Scientist: The starting design is a nanobody against the Chlamydia anti-sigma factor antagonist.

The target is: MDWLTKQYRDVLVVSLEGALDAVSVPQAEAFLDKKVQEGKHKIVLNFQYVTYMSSAGIRLLFSLSKSLQACQGLLCVCCVSDAVAEVIRIAGVDQLLPVCQSEQECFTKF

The nanobody is: QGQLVESGGGLVQPGGSLRLSCADAGDISNIFEVAWYRQAPGKERELVARIFGDSDIFYADFVKGRFTISRDNAKSTLYLQMNSLKPEDTAMYYCARLDDTEDGSILAYWGQGTRVTVSA

Backbone model:
Amino acid sequence: MDWLTKQYRDVLVVSLEGALDAVSVPQAEAFLDKKVQEGKHKIVLNFQYVTYMSSAGIRLLFSLSKSLQACQGLLCVCCVSDAVAEVIRIAGVDQLLPVCQSEQECFTKF
Amino acid sequence: QGQLVESGGGLVQPGGSLRLSCADAGDISNIFEVAWYRQAPGKERELVARIFGDSDIFYADFVKGRFTISRDNAKSTLYLQMNSLKPEDTAMYYCARLDDTEDGSILAYWGQGTRVTVSA
Repeated sequence: MDWLTKQYRDVLVVSLEGALDAVSVPQAEAFLDKKVQEGKHKIVLNFQYVTYMSSAGIRLLFSLSKSLQACQGLLCVCCVSDAVAEVIRIAGVDQLLPVCQSEQECFTKF
Repeated sequence: QGQLVESGGGLVQPGGSLRLSCADAGDISNIFEVAWYRQAPGKERELVARIFGDSDIFYADFVKGRFTISRDNAKSTLYLQMNSLKPEDTAMYYCARLDDTEDGSILAYWGQGTRVTVSA
């Protein structure tokens, strides 16, 4: 499964879609891990088309943020639905990484 | 029955240590992730540490290597070893578990909390 990607200066923007759950997260994780290995250490995840996030999605965000911080980079998330925003708040993801309303807002965090 | 009970809080001097425990009286065999949170007076509750499965562990930045989360699945118990305590660590500490539901929501289960006071 290929996600839409684009580059803005030194920031990689990846648009995820659908459910982030135990089925889809391993593929997303492998894709993002490869980008980190290729030197993409500033990443925006656009959640505009993400409909749902389970505990597996929570783990992905925690793990990716930790990996990027170890490389002196940053993970930012934007465009979350109300349902996903509630999961982010309950799990404390917003204490780990910036959660923004738009890609443009995310770019201000780098 | 799925009720989390924290213990191990108390009054300590700066630089001291405490070990917090969180026991689940129910069956937690299908619990994937558990965490410690804290809430200081006048502040919002914040994540301290989270463990996914057996070994995937995350700490808040303020922890800076001073705390260690662990779990003992045979005893259905979550631990937080707290070393080098500072006055800013004073808070009510809660354990929590998050369960996925079949309809795509997340259910959070909280303990009653245990108080930690670090006073000079």

With each chain numbered sequentially, not by an antibody scheme, how does it sit?

Colleague: Every structure and binding effect here is a computed prediction, not a measurement. The binder covers a mostly helical surface. In CDR2, Arg50, Phe52 and Phe58 surround target Phe62, while Asp56 pairs with target Arg59. In CDR3, Leu98 meets target Ala91, Asp100 meets target Ser55, and Ile106 meets target Ser54 and Val87. Framework Tyr37 and Leu47 add hydrogen bonds.

Scientist: Which direction does affinity move with F58V+D100S in the binder?

Colleague: Sharply downward, by prediction. Phe58 lay against target Phe62, Ser63 and Lys66, and Asp100 hydrogen-bonded to target Ser55. Both side chains shrink, but the variant cannot be placed reliably, and neither swap can be singled out.

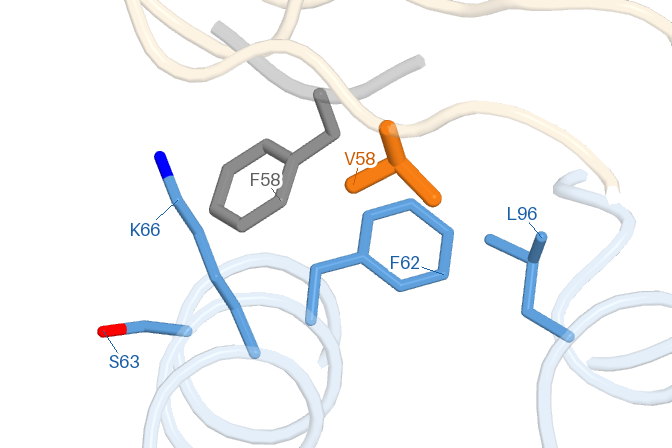
F58V, with the old side chain gray, the new one orange, and target Phe62, Ser63, Lys66 and Leu96 blue. These views use one predicted model apiece and draw its polar contacts as dashes; some don't hold up in repeat predictions, and the text doesn't count them.

Scientist: What consequence does V34L+D103G have for binding?

Colleague: Essentially none is predicted. Neither position holds a lasting target contact before or after, which probably explains it. The starting design remains the baseline.

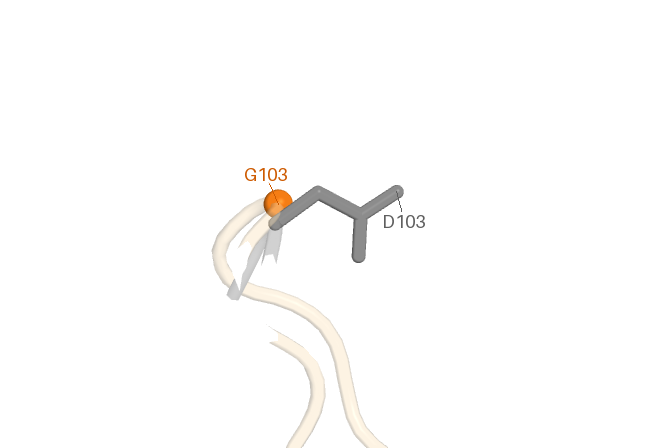
D103G, with no target residue near enough to draw.

Scientist: Should D56K+F58S bind worse than the baseline?

Colleague: Yes, it is predicted to be far worse. Asp56 formed a salt bridge with target Arg59, which lysine might repel, and serine lacks the ring that covered target Phe62. The new arrangement is too uncertain to confirm either reason.

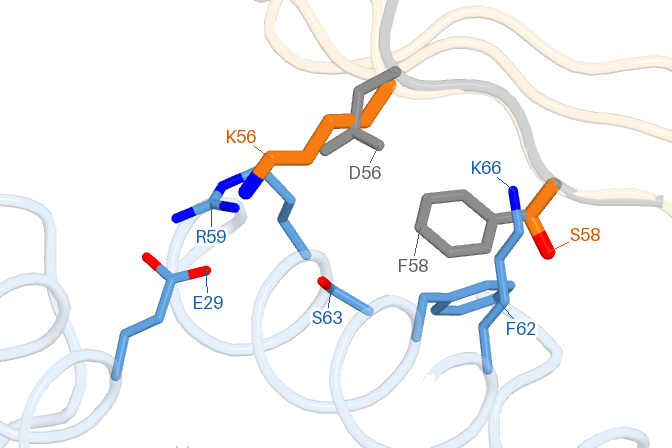
D56K+F58S laid onto the earlier pose, near target Arg59, Phe62 and Lys66.

Scientist: Would F52D+I106P hurt the binder's grip?

Colleague: Yes, predicted binding weakens. Phe52 rested on target Ile58, Arg59 and Phe62, and Ile106 on target Ser54 and Val87. Aspartate may suit that largely greasy patch poorly, and proline may distort CDR3, but no dependable pose emerges.

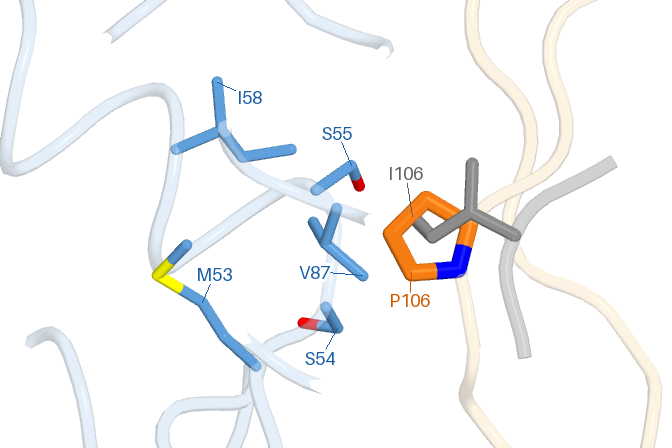
I106P beside target Ser54, Ser55, Ile58 and Val87.

Scientist: Which way does affinity go with F32V+D56G?

Colleague: Downward, as modelled. Binder position 32 has no stable contact either way, whereas Gly56 gives up the salt bridge to target Arg59, a plausible cost. Binder Phe58 also trades target Ser63 and Lys66 for Leu96.

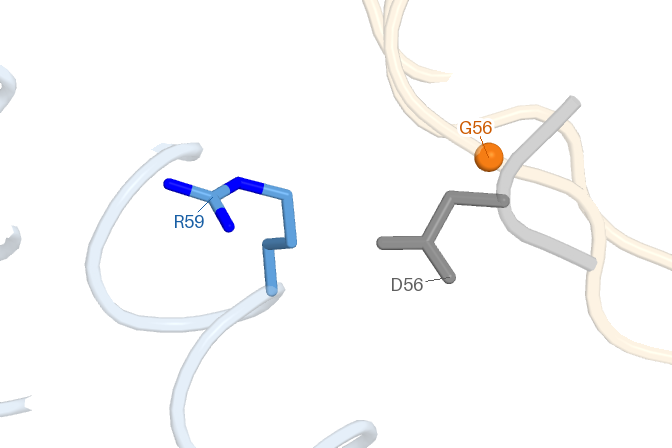
D56G beside target Arg59.

Scientist: What does R50L+I106V do to binding?

Colleague: Predicted binding becomes stronger, making this the baseline. Arg50 touched target Phe62 and hydrogen-bonded to the target's Ala91 backbone. Leu50 instead nestles against target Phe62 and Leu96, plausibly a better hydrophobic match. Val106 only grazes the target, but CDR1 joins in, with Phe32 on target Ser55 and Ile58, and Glu33 on target Ala91. Either swap could contribute.

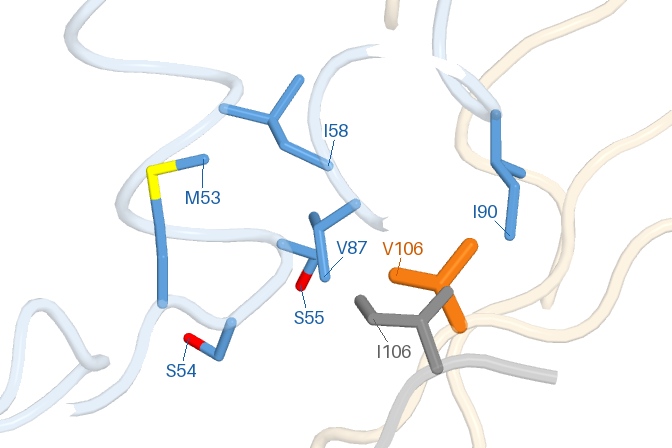
I106V among target Ser54, Ser55, Ile58, Val87 and Ile90.

Scientist: Should F32S+G104T bind worse than this baseline?

Colleague: Yes, worse by prediction. Ser32 hydrogen-bonds to target Ser55 but loses the ring's packing against target Ile58, perhaps a poor trade. Thr104, like the glycine, only brushes target Tyr52.

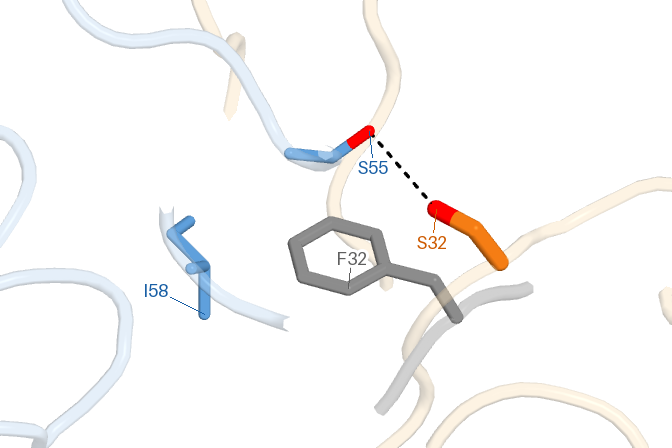
F32S beside target Ser55 and Ile58.

Scientist: Would E33M+F58V loosen the grip?

Colleague: No, it is expected to hold about steady, and the baseline stays. Met33 leaves target Ala91 and takes over target Ser55 and Ile58 from binder Phe32. Val58 still reaches target Phe62 and Leu96, so a smaller hydrophobic residue seems adequate in this setting.

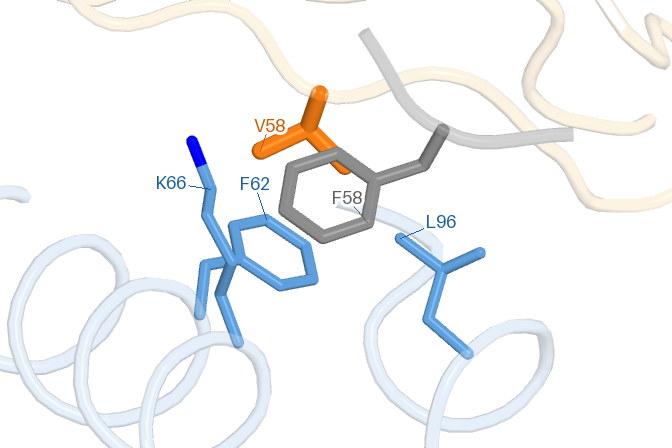
F58V beside target Phe62, Lys66 and Leu96.

Scientist: Where does affinity move with V106I+A108S?

Colleague: Upward in the prediction, and this becomes the baseline. The restored Ile106 rests on target Ser55, while Ser108, like alanine, only skims target Ile90. Binder Phe32 and Asp100 now reach target Arg59, the latter by a salt bridge, and binder Gly104 hydrogen-bonds backbone to backbone with target Ser55. The gain may come from better seating of the loops.

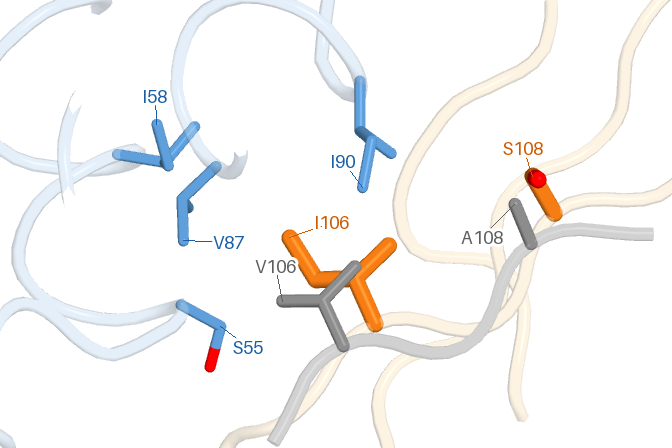
V106I+A108S near target Ser55, Ile58, Val87 and Ile90.

Scientist: How does F58V+G104L affect binding?

Colleague: Computed binding becomes much weaker. Val58 keeps target Phe62 and Leu96 but loses Lys66. Leu104 touches target Val87 instead of bonding to target Ser55, and the binder moves, losing its Phe32 contacts. Since Val58 was tolerated alongside Met33, I suspect the bulk at 104, though that baseline differed.

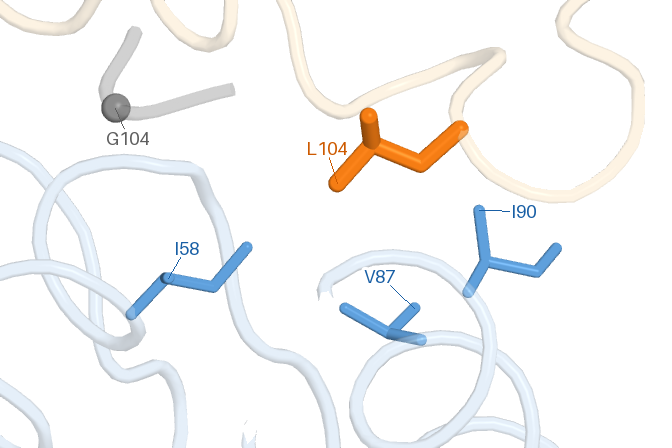
G104L near target Ile58, Val87 and Ile90, with the old binder laid onto the new pose.

Scientist: Should L98D+I106H bind less well than the baseline?

Colleague: Yes, far less well, as modelled. Leu98 covered target Ile90 and Ala91, whereas Asp98 hydrogen-bonds to target Ser55 in an altered pose. His106 spreads from target Ser55 onto Ile58, Val87, Ile90 and Ala91. More contact need not help, perhaps because a polar ring replaces leucine on nonpolar surface.

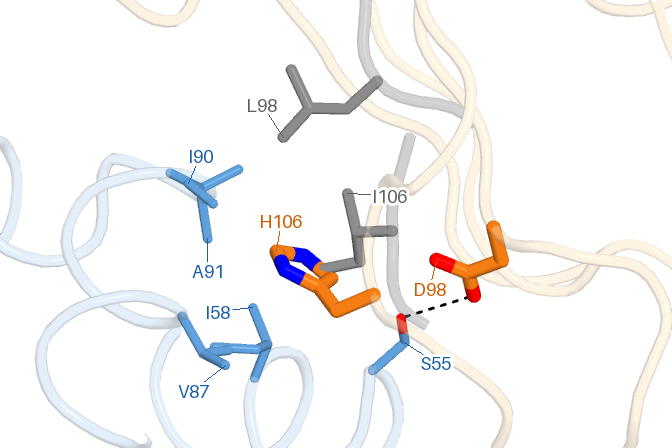
L98D+I106H among target Ser55, Ile58, Val87, Ile90 and Ala91.

Scientist: Would D100N+G104D hurt the grip?

Colleague: Yes, the predicted loss is large. Neutral Asn100 still touches target Ser55 but loses the hydrogen bond to it and the salt bridge to target Arg59. Asp104 loses glycine's backbone bond and merely grazes target Tyr52. The binder repositions, suggesting those polar links hold it in place.

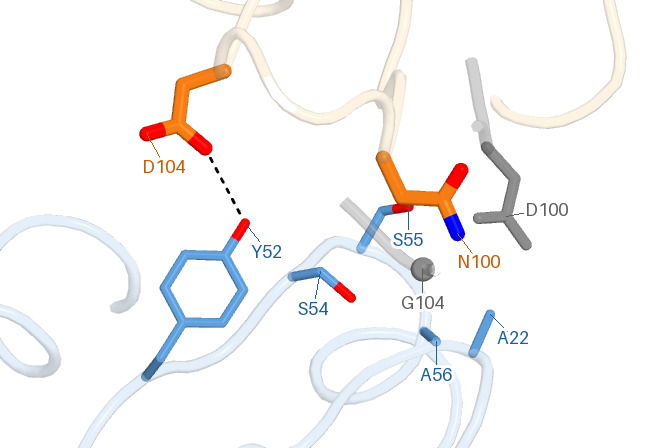
D100N+G104D near target Tyr52, Ser54 and Ser55, with the old binder laid onto the new pose.

Scientist: Which direction does L50T+D56N take affinity?

Colleague: Steeply downward, by prediction. Leu50 lay against target Phe62 and Leu96, and Asp56 in this baseline paired with target Lys66. Neither replacement keeps a steady contact, probably because threonine is shorter and more polar, and asparagine is uncharged.

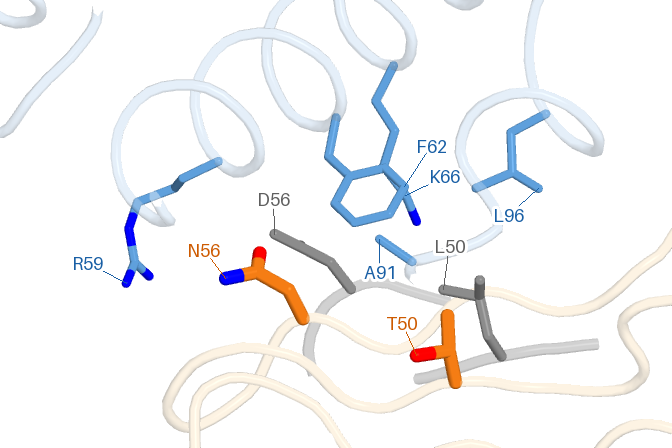
L50T+D56N near target Arg59, Phe62, Lys66 and Leu96.

Scientist: What consequence does F32T+E33F have?

Colleague: Modelled binding becomes weaker. Phe32 spanned target Ser55, Ile58 and Arg59, but threonine hardly reaches Ser55. Position 33 of the binder moves from target Ala91 to Ile58 as the pose changes. A ring next door apparently cannot fully stand in.

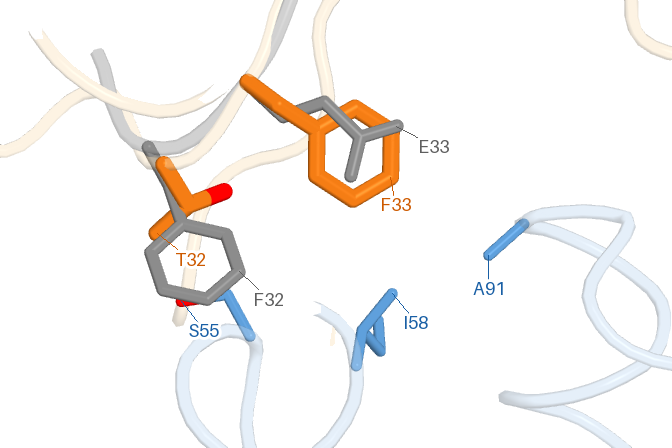
F32T+E33F near target Ser55, Ile58 and Ala91, with the old binder laid onto the new pose.

Scientist: Should L50R+L98W bind worse than the baseline?

Colleague: Yes, much worse is expected. Arg50 regains its bond to the target's Ala91 backbone but loses target Leu96. Trp98 keeps target Ile90 but loses Ala91. The binder resettles, possibly because these larger side chains fit less snugly than leucines.

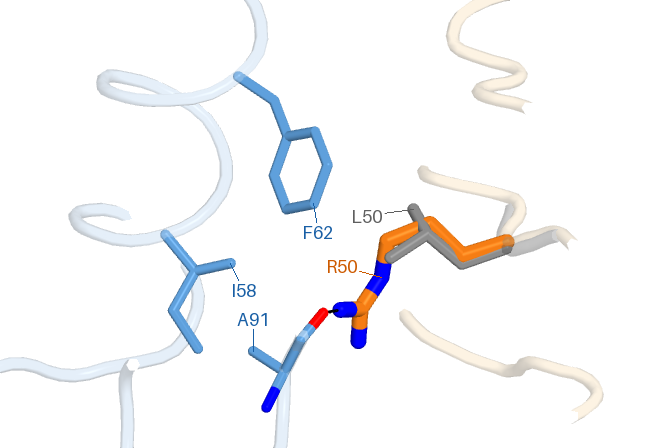
L50R near target Ile58, Phe62 and Ala91, with the old binder laid onto the new pose.

Scientist: Would F32G+E33D weaken the grip?

Colleague: Yes, greatly, in the prediction. Gly32 loses all the ring's contacts, and the shorter Asp33 leaves target Ala91 and only brushes target Ser55. The pose changes and binder Asp56 parts from target Lys66, suggesting that CDR1 packing steadies the wider interface.

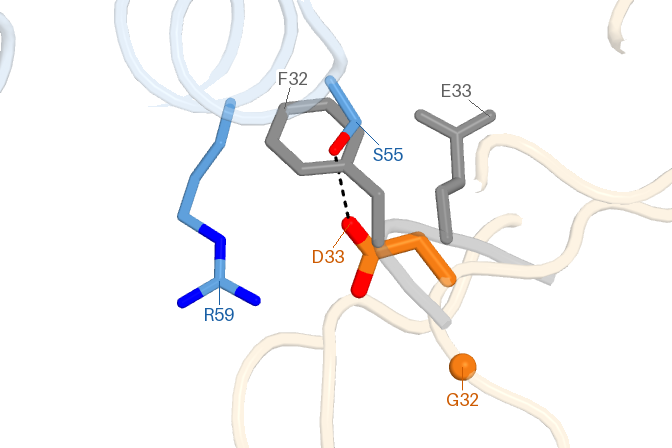
F32G+E33D near target Ser55 and Arg59, with the old binder laid onto the new pose.

Scientist: Which design is best overall?

Colleague: The one carrying R50L+A108S, with position 106 back at isoleucine. Its predicted binding is far better than the starting design's, with moderate confidence in the interface.

Its sequence is: QGQLVESGGGLVQPGGSLRLSCADAGDISNIFEVAWYRQAPGKERELVALIFGDSDIFYADFVKGRFTISRDNAKSTLYLQMNSLKPEDTAMYYCARLDDTEDGSILSYWGQGTRVTVSA

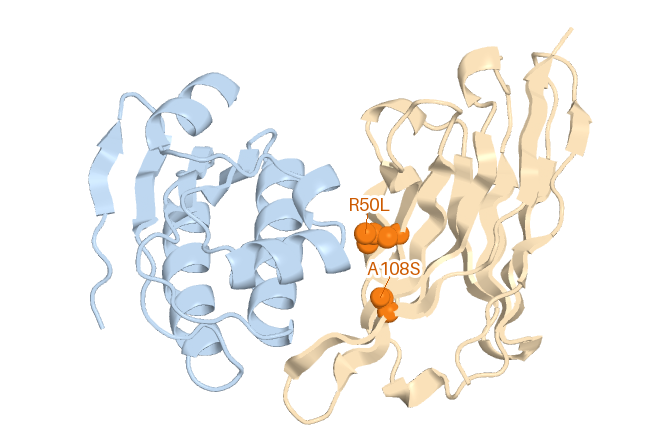
The final complex, with the target pale blue, the binder pale orange and side chains that differ from the start as orange spheres.

Scientist: What does this target want from a binder?

Colleague: The predictions favor hydrophobic cover for its helices: binder Leu50, Phe52 and Phe58 around target Phe62, Leu98 on target Ile90 and Ala91, and the Phe32 ring on target Ile58. They also favor acidic side chains at binder 56 and 100, facing target Lys66 and Arg59, with binder Gly104 and Ile106 close against target Ser55.

Because the swaps come in pairs, these individual preferences are inferences. The predictions argue against removing those negative charges, shrinking Phe32, enlarging Gly104, or putting polar or oversized side chains where the binder's leucines meet nonpolar surface.